Scientist: The target is a UspA domain-containing protein from unclassified Candidatus Bathyarchaeota: MFKNVLVGLDGSEHSLKALETATQIAKEFSGKLTLIHVYSVAVRPIIVPEPTTFSPAGVSVITAEEASRVAQAVREAGRRVLAEGEQKAKAEKVQVETMLVEGHAVQEIVRAAKEGKFDLIVIGAKGISRIRELLLGSVTDGVVHHAACPVLVVK

The starting design is a 67-residue minibinder: MIFYFKDGDEEIYLEIDEKGKFNYYKNGELIETEESDEEDEDEALIKFLIKVLKKLAKAEEEEEKKQ

Predicted starting complex, target first:
Amino acid sequence: MFKNVLVGLDGSEHSLKALETATQIAKEFSGKLTLIHVYSVAVRPIIVPEPTTFSPAGVSVITAEEASRVAQAVREAGRRVLAEGEQKAKAEKVQVETMLVEGHAVQEIVRAAKEGKFDLIVIGAKGISRIRELLLGSVTDGVVHHAACPVLVVK
Amino acid sequence: MIFYFKDGDEEIYLEIDEKGKFNYYKNGELIETEESDEEDEDEALIKFLIKVLKKLAKAEEEEEKKQ
């Protein structure tokens, strides 16, 4: 139990606290970490369909070339997040692997945990003062409610 | 630092209160309080979490033996 640990990383301070906690768990239980970063790239911005003069909600359409450059930049940013996390775990002498996945964060994290037979998911949470207020983070809330294995949330 | 752990219907909440005590809540009820004399509260809470996780792992092992 607690030997095959999946950690959600997005580069935020709270995800790094989650990684620190998961690293110590892996050390204590002689376990392994897998660090997952889920990214999504829209060809079009998610916007209000009505155009306005002063709103970023105006419809924007980008070229296929521009979309490709955005996707590449997003993937490279994700690789850097994972590389930094991997370095931190290795510095603590913990066995670690990484996963960079495109998709919906909740769906991909829950799916990865099931398919990889992880026995713990560790994720960070923002801006919470009590357990029941952890729901302020939509990805965190989704993983807690849908995961088939134990979930540890770190603030 | 705060920890929230969920496993099926079981919810566990770990915190350091204003008095520096570690509080273990299970399903909303305070189950255990422990003092720590460590200076780094975050490190101390992680050690407390590991203690709790070891208890959970031991309890699961005991249930398997009863089967």
């Amino acid at each position: 139990m607690f030997k095959n640990v999946l950690v959600g990383l997005d580069g935020s301070e709270h995800s790094l606290k989650a990684l620190e906690t998961a690293t110590q768990i892996a050390k204590e239980f002689s376990g392994k970490l897998t660090l997952i970063h889920v990214y999504s790239v829209a060809v079009r911005p998610i916007i209000v369909p009505e155009p306005t003069t002063f709103s970023p909600a105006g419809v924007s359409v980008i070229t296929a070339e521009e979309a490709s450059r955005v996707a590449q930049a997003v993937r490279e940013a994700g690789r850097r997040v994972l590389a930094e996390g991997e370095q931190k775990a290795k510095a603590e002498k913990v066995q670690v692997e990484t996963m960079l996945v495109e998709g919906h964060a909740v769906q991909e994290i829950v799916r990865a945990a099931k398919e990889g037979k992880f026995d713990l998911i560790v994720i960070g949470a923002k801006g919470i003062s009590r357990i029941r207020e952890l729901l302020l983070g939509s990805v965190t809330d989704g993983v807690v409610h849908h995961a088939a294995c134990p979930v540890l949330v770190v603030k | 630092m705060i920890f929230y752990f969920k496993d099926g219907d079981e919810e566990i909440y770990l915190e350091i209160d204003e008095k520096g005590k570690f509080n273990y809540y299970k399903n909303g009820e305070l189950i255990e309080t422990e003092e720590s004399d460590e200076e780094d509260e975050d490190e101390a809470l992680i050690k407390f979490l590991i203690k709790v996780l070891k208890k959970l792992a031991k309890a699961e092992e005991e249930e398997e033996k009863k089967q």

How does it sit?

Colleague: Every structure and binding outcome here is a computed prediction rather than a measurement. The binder's first strand pairs with a target strand, hydrogen bonding to the backbone of target Val151, Val153 and Lys155. The binder's helix lies against the target helix bearing Gln24, Ile25, Glu28 and Phe29.

Scientist: Binder Phe3, on the first strand, touches target Thr21, Leu152 and Val154. Would ordering F3W give me a better binder?

Colleague: No, a worse one is predicted. Tryptophan meets the same residues, so its larger ring probably fits less comfortably between the target's helix and strand.

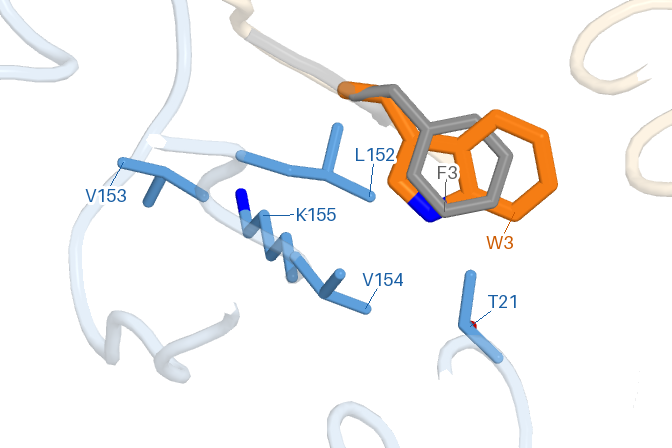
F3W near target Thr21, Leu152 and Val154, with the old side chain gray, the new one orange and target residues blue. Dashes in these pictures mark polar contacts in a single prediction; the discussion ignores those that don't recur across predictions.

Scientist: On the binder's helix, Lys54 forms a salt bridge with target Glu28 and touches target Phe29. What is the expected outcome of K54I?

Colleague: Probably unchanged binding. Isoleucine touches both, and nonpolar contact may offset the lost bridge.

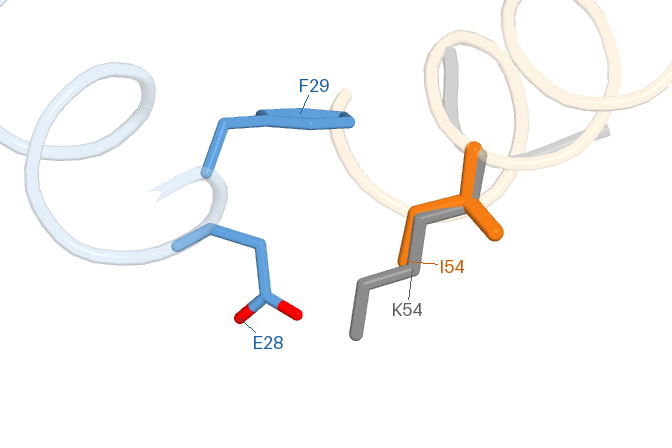
K54I beside target Glu28 and Phe29.

Scientist: The binder's terminal Met1 rests against target Lys17. Is M1W expected to enhance or reduce affinity?

Colleague: It is expected to reduce it. Tryptophan keeps that contact and adds target Glu20 and Val154, so the contacts don't explain the decline.

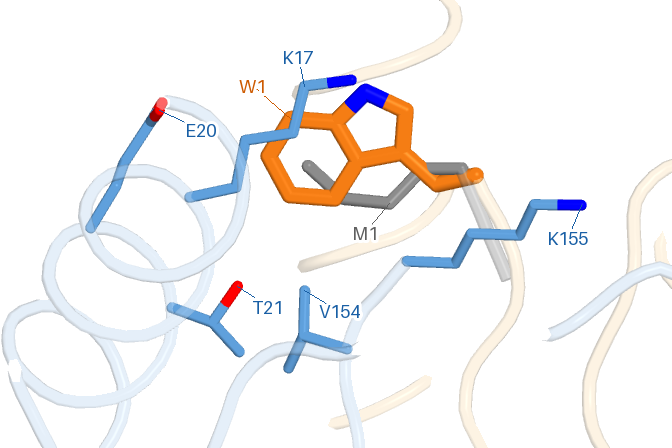
M1W with target Lys17, Glu20 and Val154.

Scientist: Binder Ile50, on the helix, lies against target Gln24 and Glu28. True or false: I50Y weakens binding.

Colleague: True, as modelled. Tyrosine keeps both partners, but binder Tyr4 and Tyr13 lose target Leu134 and Ile131, respectively. The bulky ring may shift how the binder sits.

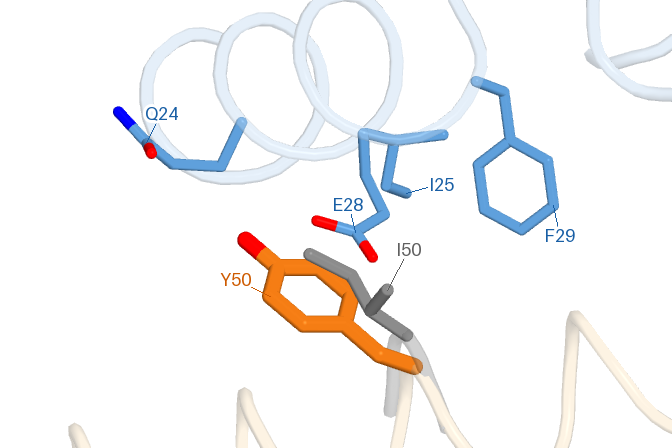
I50Y facing target Gln24, Ile25, Glu28 and Phe29.

Scientist: Ala44, also on the binder's helix, has no lasting target contact. Describe the binding consequence of A44G.

Colleague: Improvement, by prediction, so this mutant becomes the incumbent, the design that further changes build on. Glycine makes no lasting contact either and usually destabilizes helices, leaving the gain unexplained.

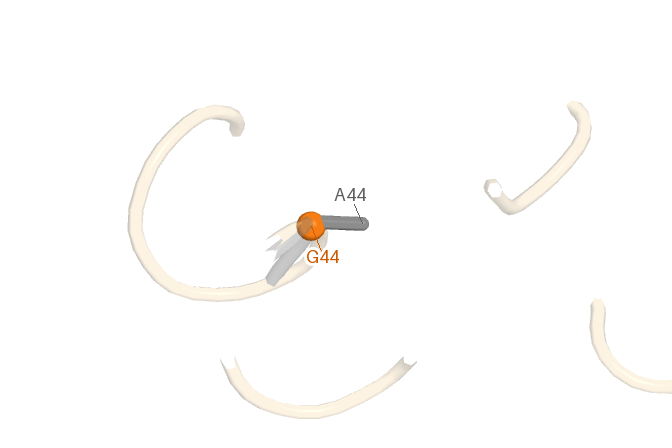
A44G, with no target residue near enough to show.

Scientist: Back to binder Ile50, against target Gln24 and Glu28. Is I50H an upgrade or a downgrade?

Colleague: A large predicted downgrade. Histidine has no stable hold on the target, and binder Met1, Phe5 and Ile46 lose target Lys17, Leu120 and Gln24, respectively. Together with tyrosine, this suggests the spot suits a compact aliphatic side chain better than a ring with polar atoms.

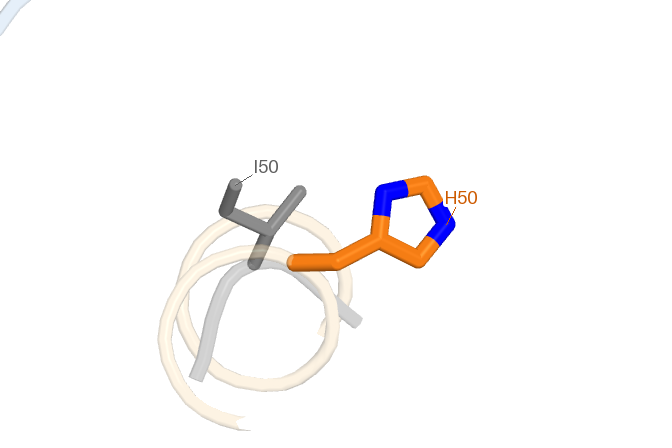
I50H, with the old binder overlaid on the new pose and no target residue near enough to show.

Scientist: Binder Lys6, on the first strand, touches target Val144 and shares a backbone hydrogen bond with target Val151. Would K6I give me a better binder?

Colleague: No, an equivalent one is predicted. Isoleucine keeps both interactions, which apparently need no positive charge.

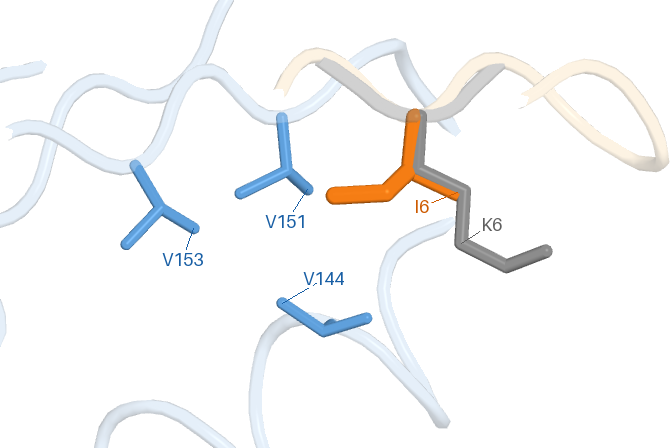
K6I alongside target Val144, Val151 and Val153.

Scientist: On that strand, binder Ile2 touches target Arg130 and Lys155, pairing with the latter's backbone. What outcome is expected for I2S?

Colleague: Probably improved binding, and it joins A44G in the incumbent. Serine keeps only the backbone bond, while binder Tyr13 loses target Ile131. A small polar residue may suit these charged neighbours better, though no new contact accounts for the gain.

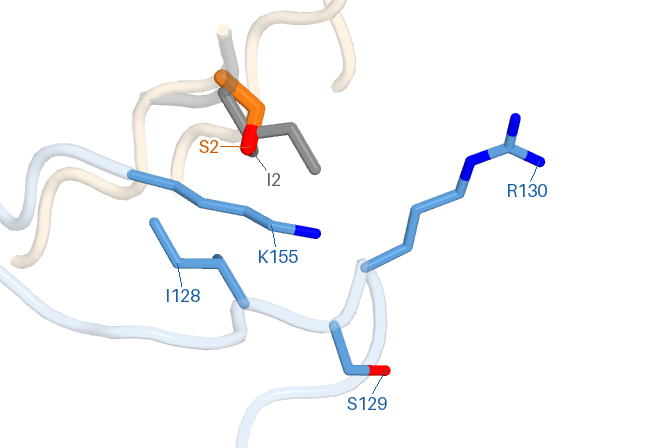
I2S near target Ile128, Ser129, Arg130 and Lys155.

Scientist: Glu29, on the binder's fourth strand, has no regular target partner. Should E29V enhance or reduce affinity?

Colleague: Neither is expected. Valine finds no partner either, presumably because the position lies outside the interface.

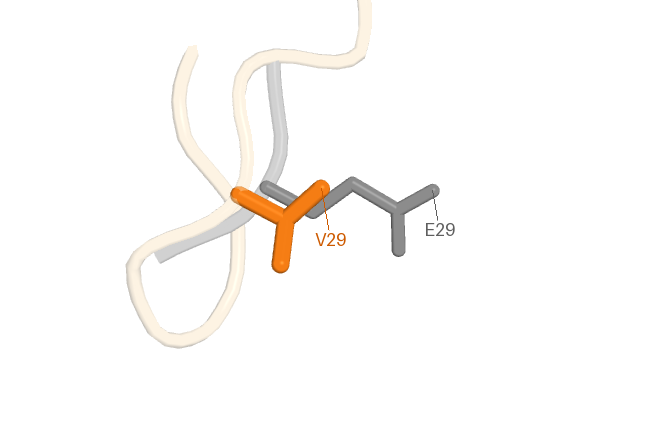
E29V, with no target residue close enough to draw.

Scientist: Binder Asp9 sits in a loop without sustained target contact. True or false: D9G weakens binding.

Colleague: False; predicted binding barely shifts. Glycine also stays clear, so charge and flexibility here seem to matter little.

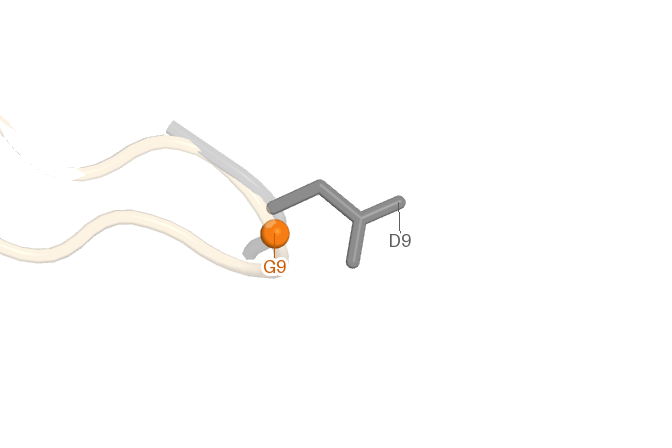
D9G, with no target residue within drawing range.

Scientist: Glu60, late in the binder's helix, touches target Met1. A verdict on E60R's effect on binding?

Colleague: None, as computed. Arginine touches the same methionine, suggesting a contact indifferent to the sign of the charge.

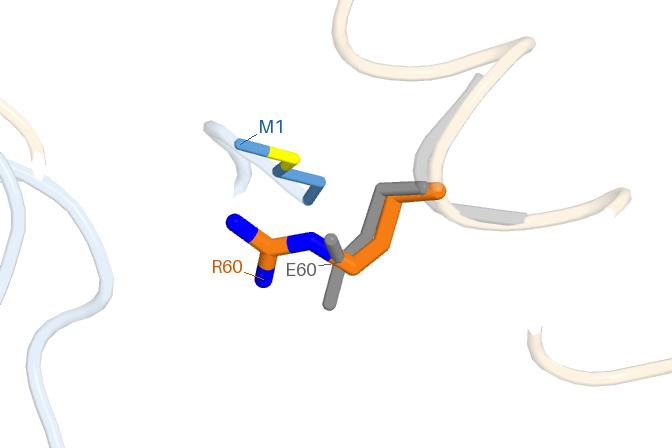
E60R next to target Met1.

Scientist: Nearby, binder Ala57 meets target Met1 and Phe2. Is A57V an upgrade or a downgrade?

Colleague: Neither; a predicted sideways move. Valine keeps both. Binder Ile46 gains target Glu20 while binder Glu60 loses target Met1, perhaps an even trade.

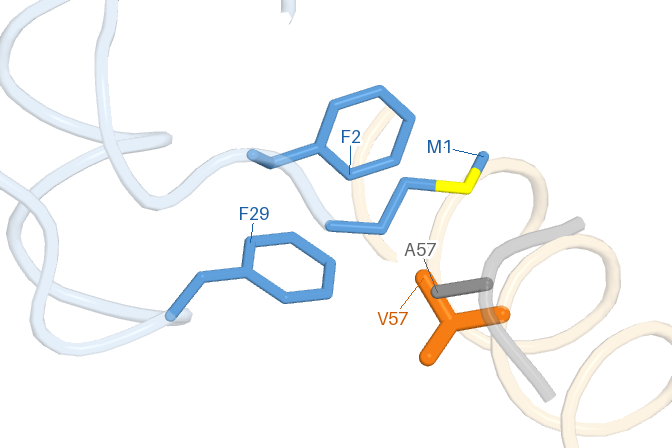
A57V among target Met1, Phe2 and Phe29.

Scientist: Ile46, on the binder's helix, leans on target Gln24. Would ordering I46Q improve on the incumbent?

Colleague: No, it is modelled as equivalent. Glutamine keeps that contact and hydrogen bonds to target Thr21, which may only repay the cost of taking its amide out of water.

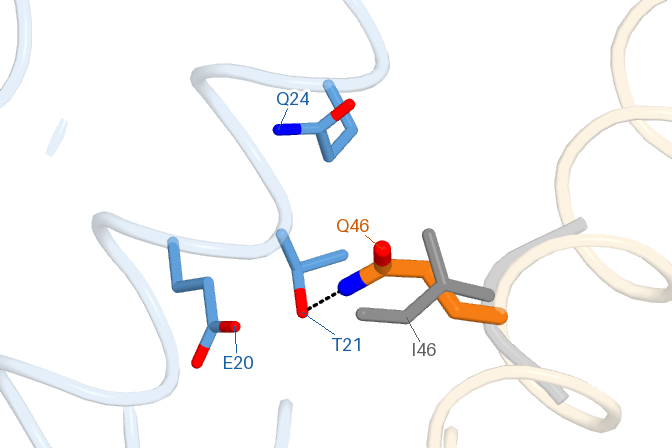
I46Q with target Glu20, Thr21 and Gln24.

Scientist: Binder Lys54 still bridges to target Glu28 and touches target Phe29. What is expected of K54I on the present incumbent?

Colleague: Probably unchanged binding again. Isoleucine touches both, and the salt bridge looks dispensable in this background too.

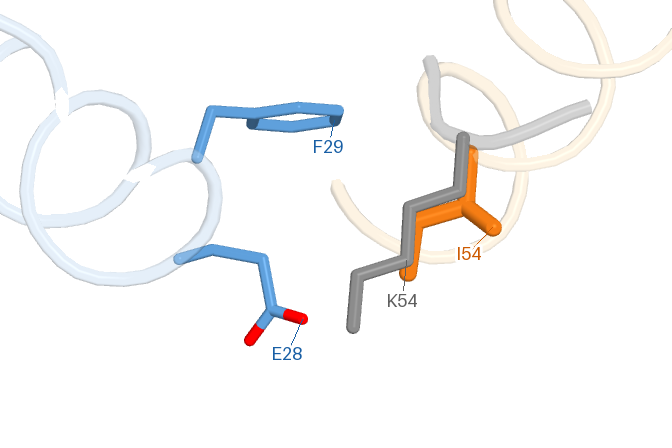
K54I facing target Glu28 and Phe29.

Scientist: Returning to binder Ile46, against target Gln24, should I46S be enhancing or reducing?

Colleague: It is expected to be neither. Serine lets go of the target, and binder Ile50 swaps target Gln24 for Ile25. With the glutamine result, that suggests binder position 46 contributes little.

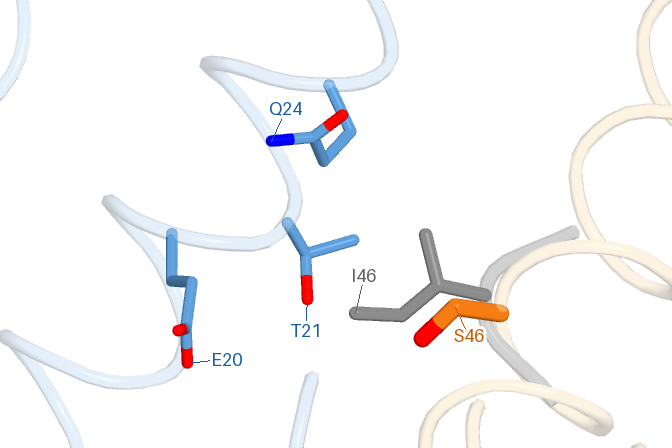
I46S near target Glu20, Thr21 and Gln24.

Scientist: Binder Tyr4, on the first strand, contacts target Ile128, Arg132, Val144 and Val153, and pairs with the backbone of that last residue. True or false: Y4F weakens binding.

Colleague: False; modelled binding hardly moves. Phenylalanine retains only the contact and backbone bond with target Val153, so strand pairing may matter more than tyrosine's wider reach.

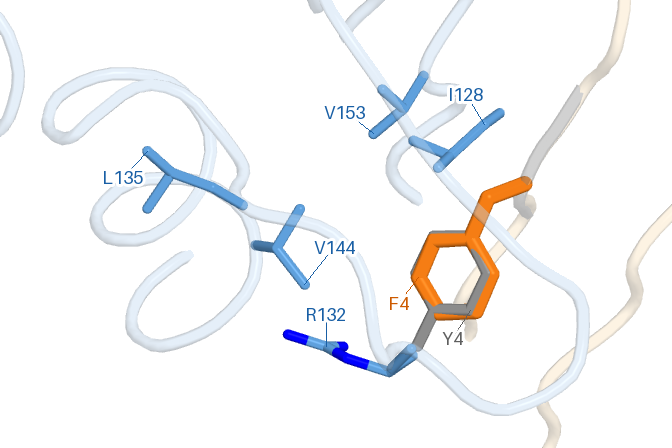
Y4F amid target Ile128, Arg132, Val144 and Val153.

Scientist: K54M replaces the binder lysine that meets target Glu28 and Phe29. Its binding consequence?

Colleague: None is predicted. Methionine touches both without a salt bridge, its long chain plausibly standing in for lysine's hydrocarbon stem.

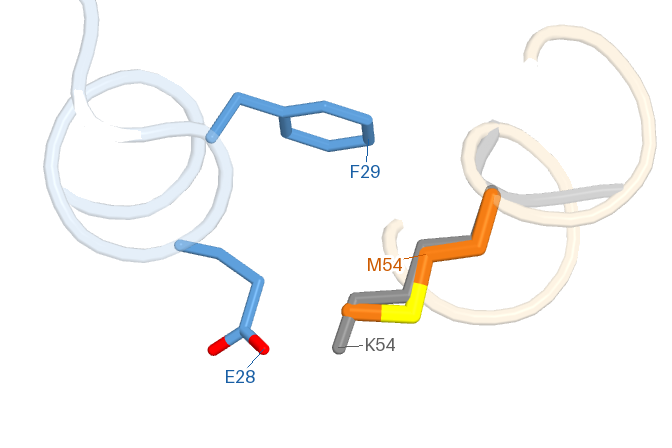
K54M beside target Glu28 and Phe29.

Scientist: Glu11, on the binder's second strand, just grazes target Arg132. Is E11Q an upgrade or a downgrade?

Colleague: Neither, by prediction. Glutamine has no lasting contact, and binder Tyr4 loses target Val144. Any attraction to the arginine is probably marginal.

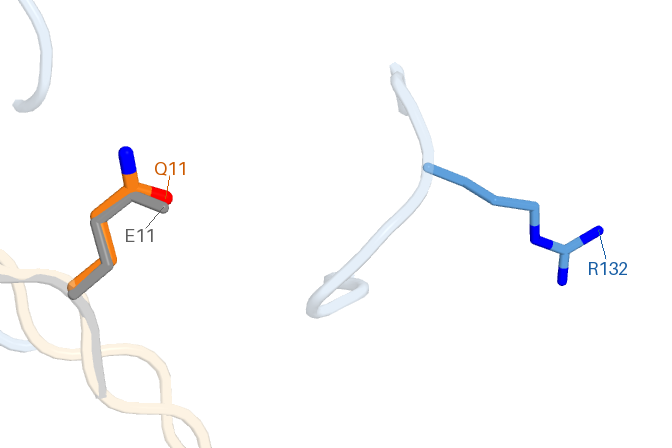
E11Q with target Arg132.

Scientist: And K54R, where the binder's lysine pairs with target Glu28 and rests on target Phe29? Would ordering it give me a better binder?

Colleague: No, an equivalent one is expected. Arginine keeps both interactions and hydrogen bonds to target Glu28's backbone, while binder Tyr25 gains a hydrogen bond to target Arg130. Competition from water may leave these additions worth little.

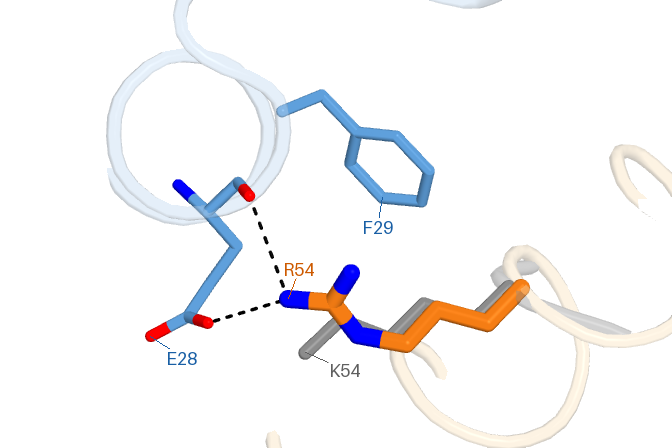
K54R alongside target Glu28 and Phe29.

Scientist: Which design comes out best overall?

Colleague: The I2S/A44G mutant, predicted to bind far better than the start, with a confidently modelled interface: MSFYFKDGDEEIYLEIDEKGKFNYYKNGELIETEESDEEDEDEGLIKFLIKVLKKLAKAEEEEEKKQ

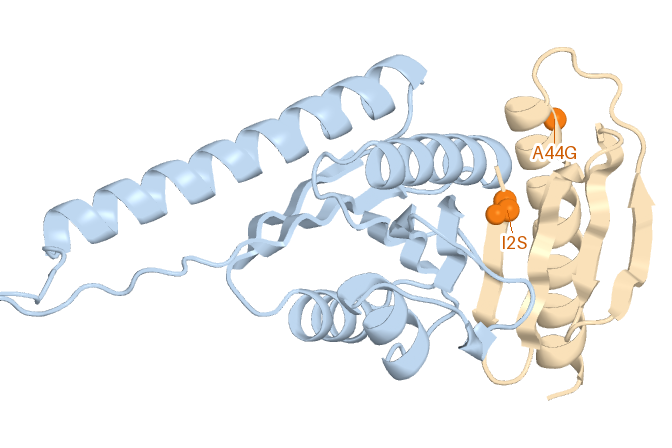
The final complex, with the target pale blue, the binder pale orange and the I2S/A44G changes as orange spheres.

Scientist: So what does this target want from a binder?

Colleague: The predictions favor a paired strand with a nonpolar surface beside it. Binder positions 2, 4 and 6 supply backbone bonds to target Lys155, Val153 and Val151. Serine is preferred to isoleucine at 2, tyrosine or phenylalanine serves at 4, and lysine or isoleucine at 6. Between them, binder Phe3 and Phe5 lay their rings against target Leu152 and its neighbours.

On the binder's helix, they favor aliphatic Ile50 against target Gln24 and Glu28, and glycine at 44 for reasons the contacts don't reveal. Binder Leu49 covers target Leu152, and binder Leu53 covers target Phe2, Ile25 and Phe29, though no mutant tests these leucines or binder Phe5. Binder position 54 accepts positive or nonpolar side chains that reach target Phe29, and binder positions 46, 57 and 60 tolerate the changes tried.

The predictions argue against tryptophan at binder positions 1 and 3, and against tyrosine or, above all, histidine at 50.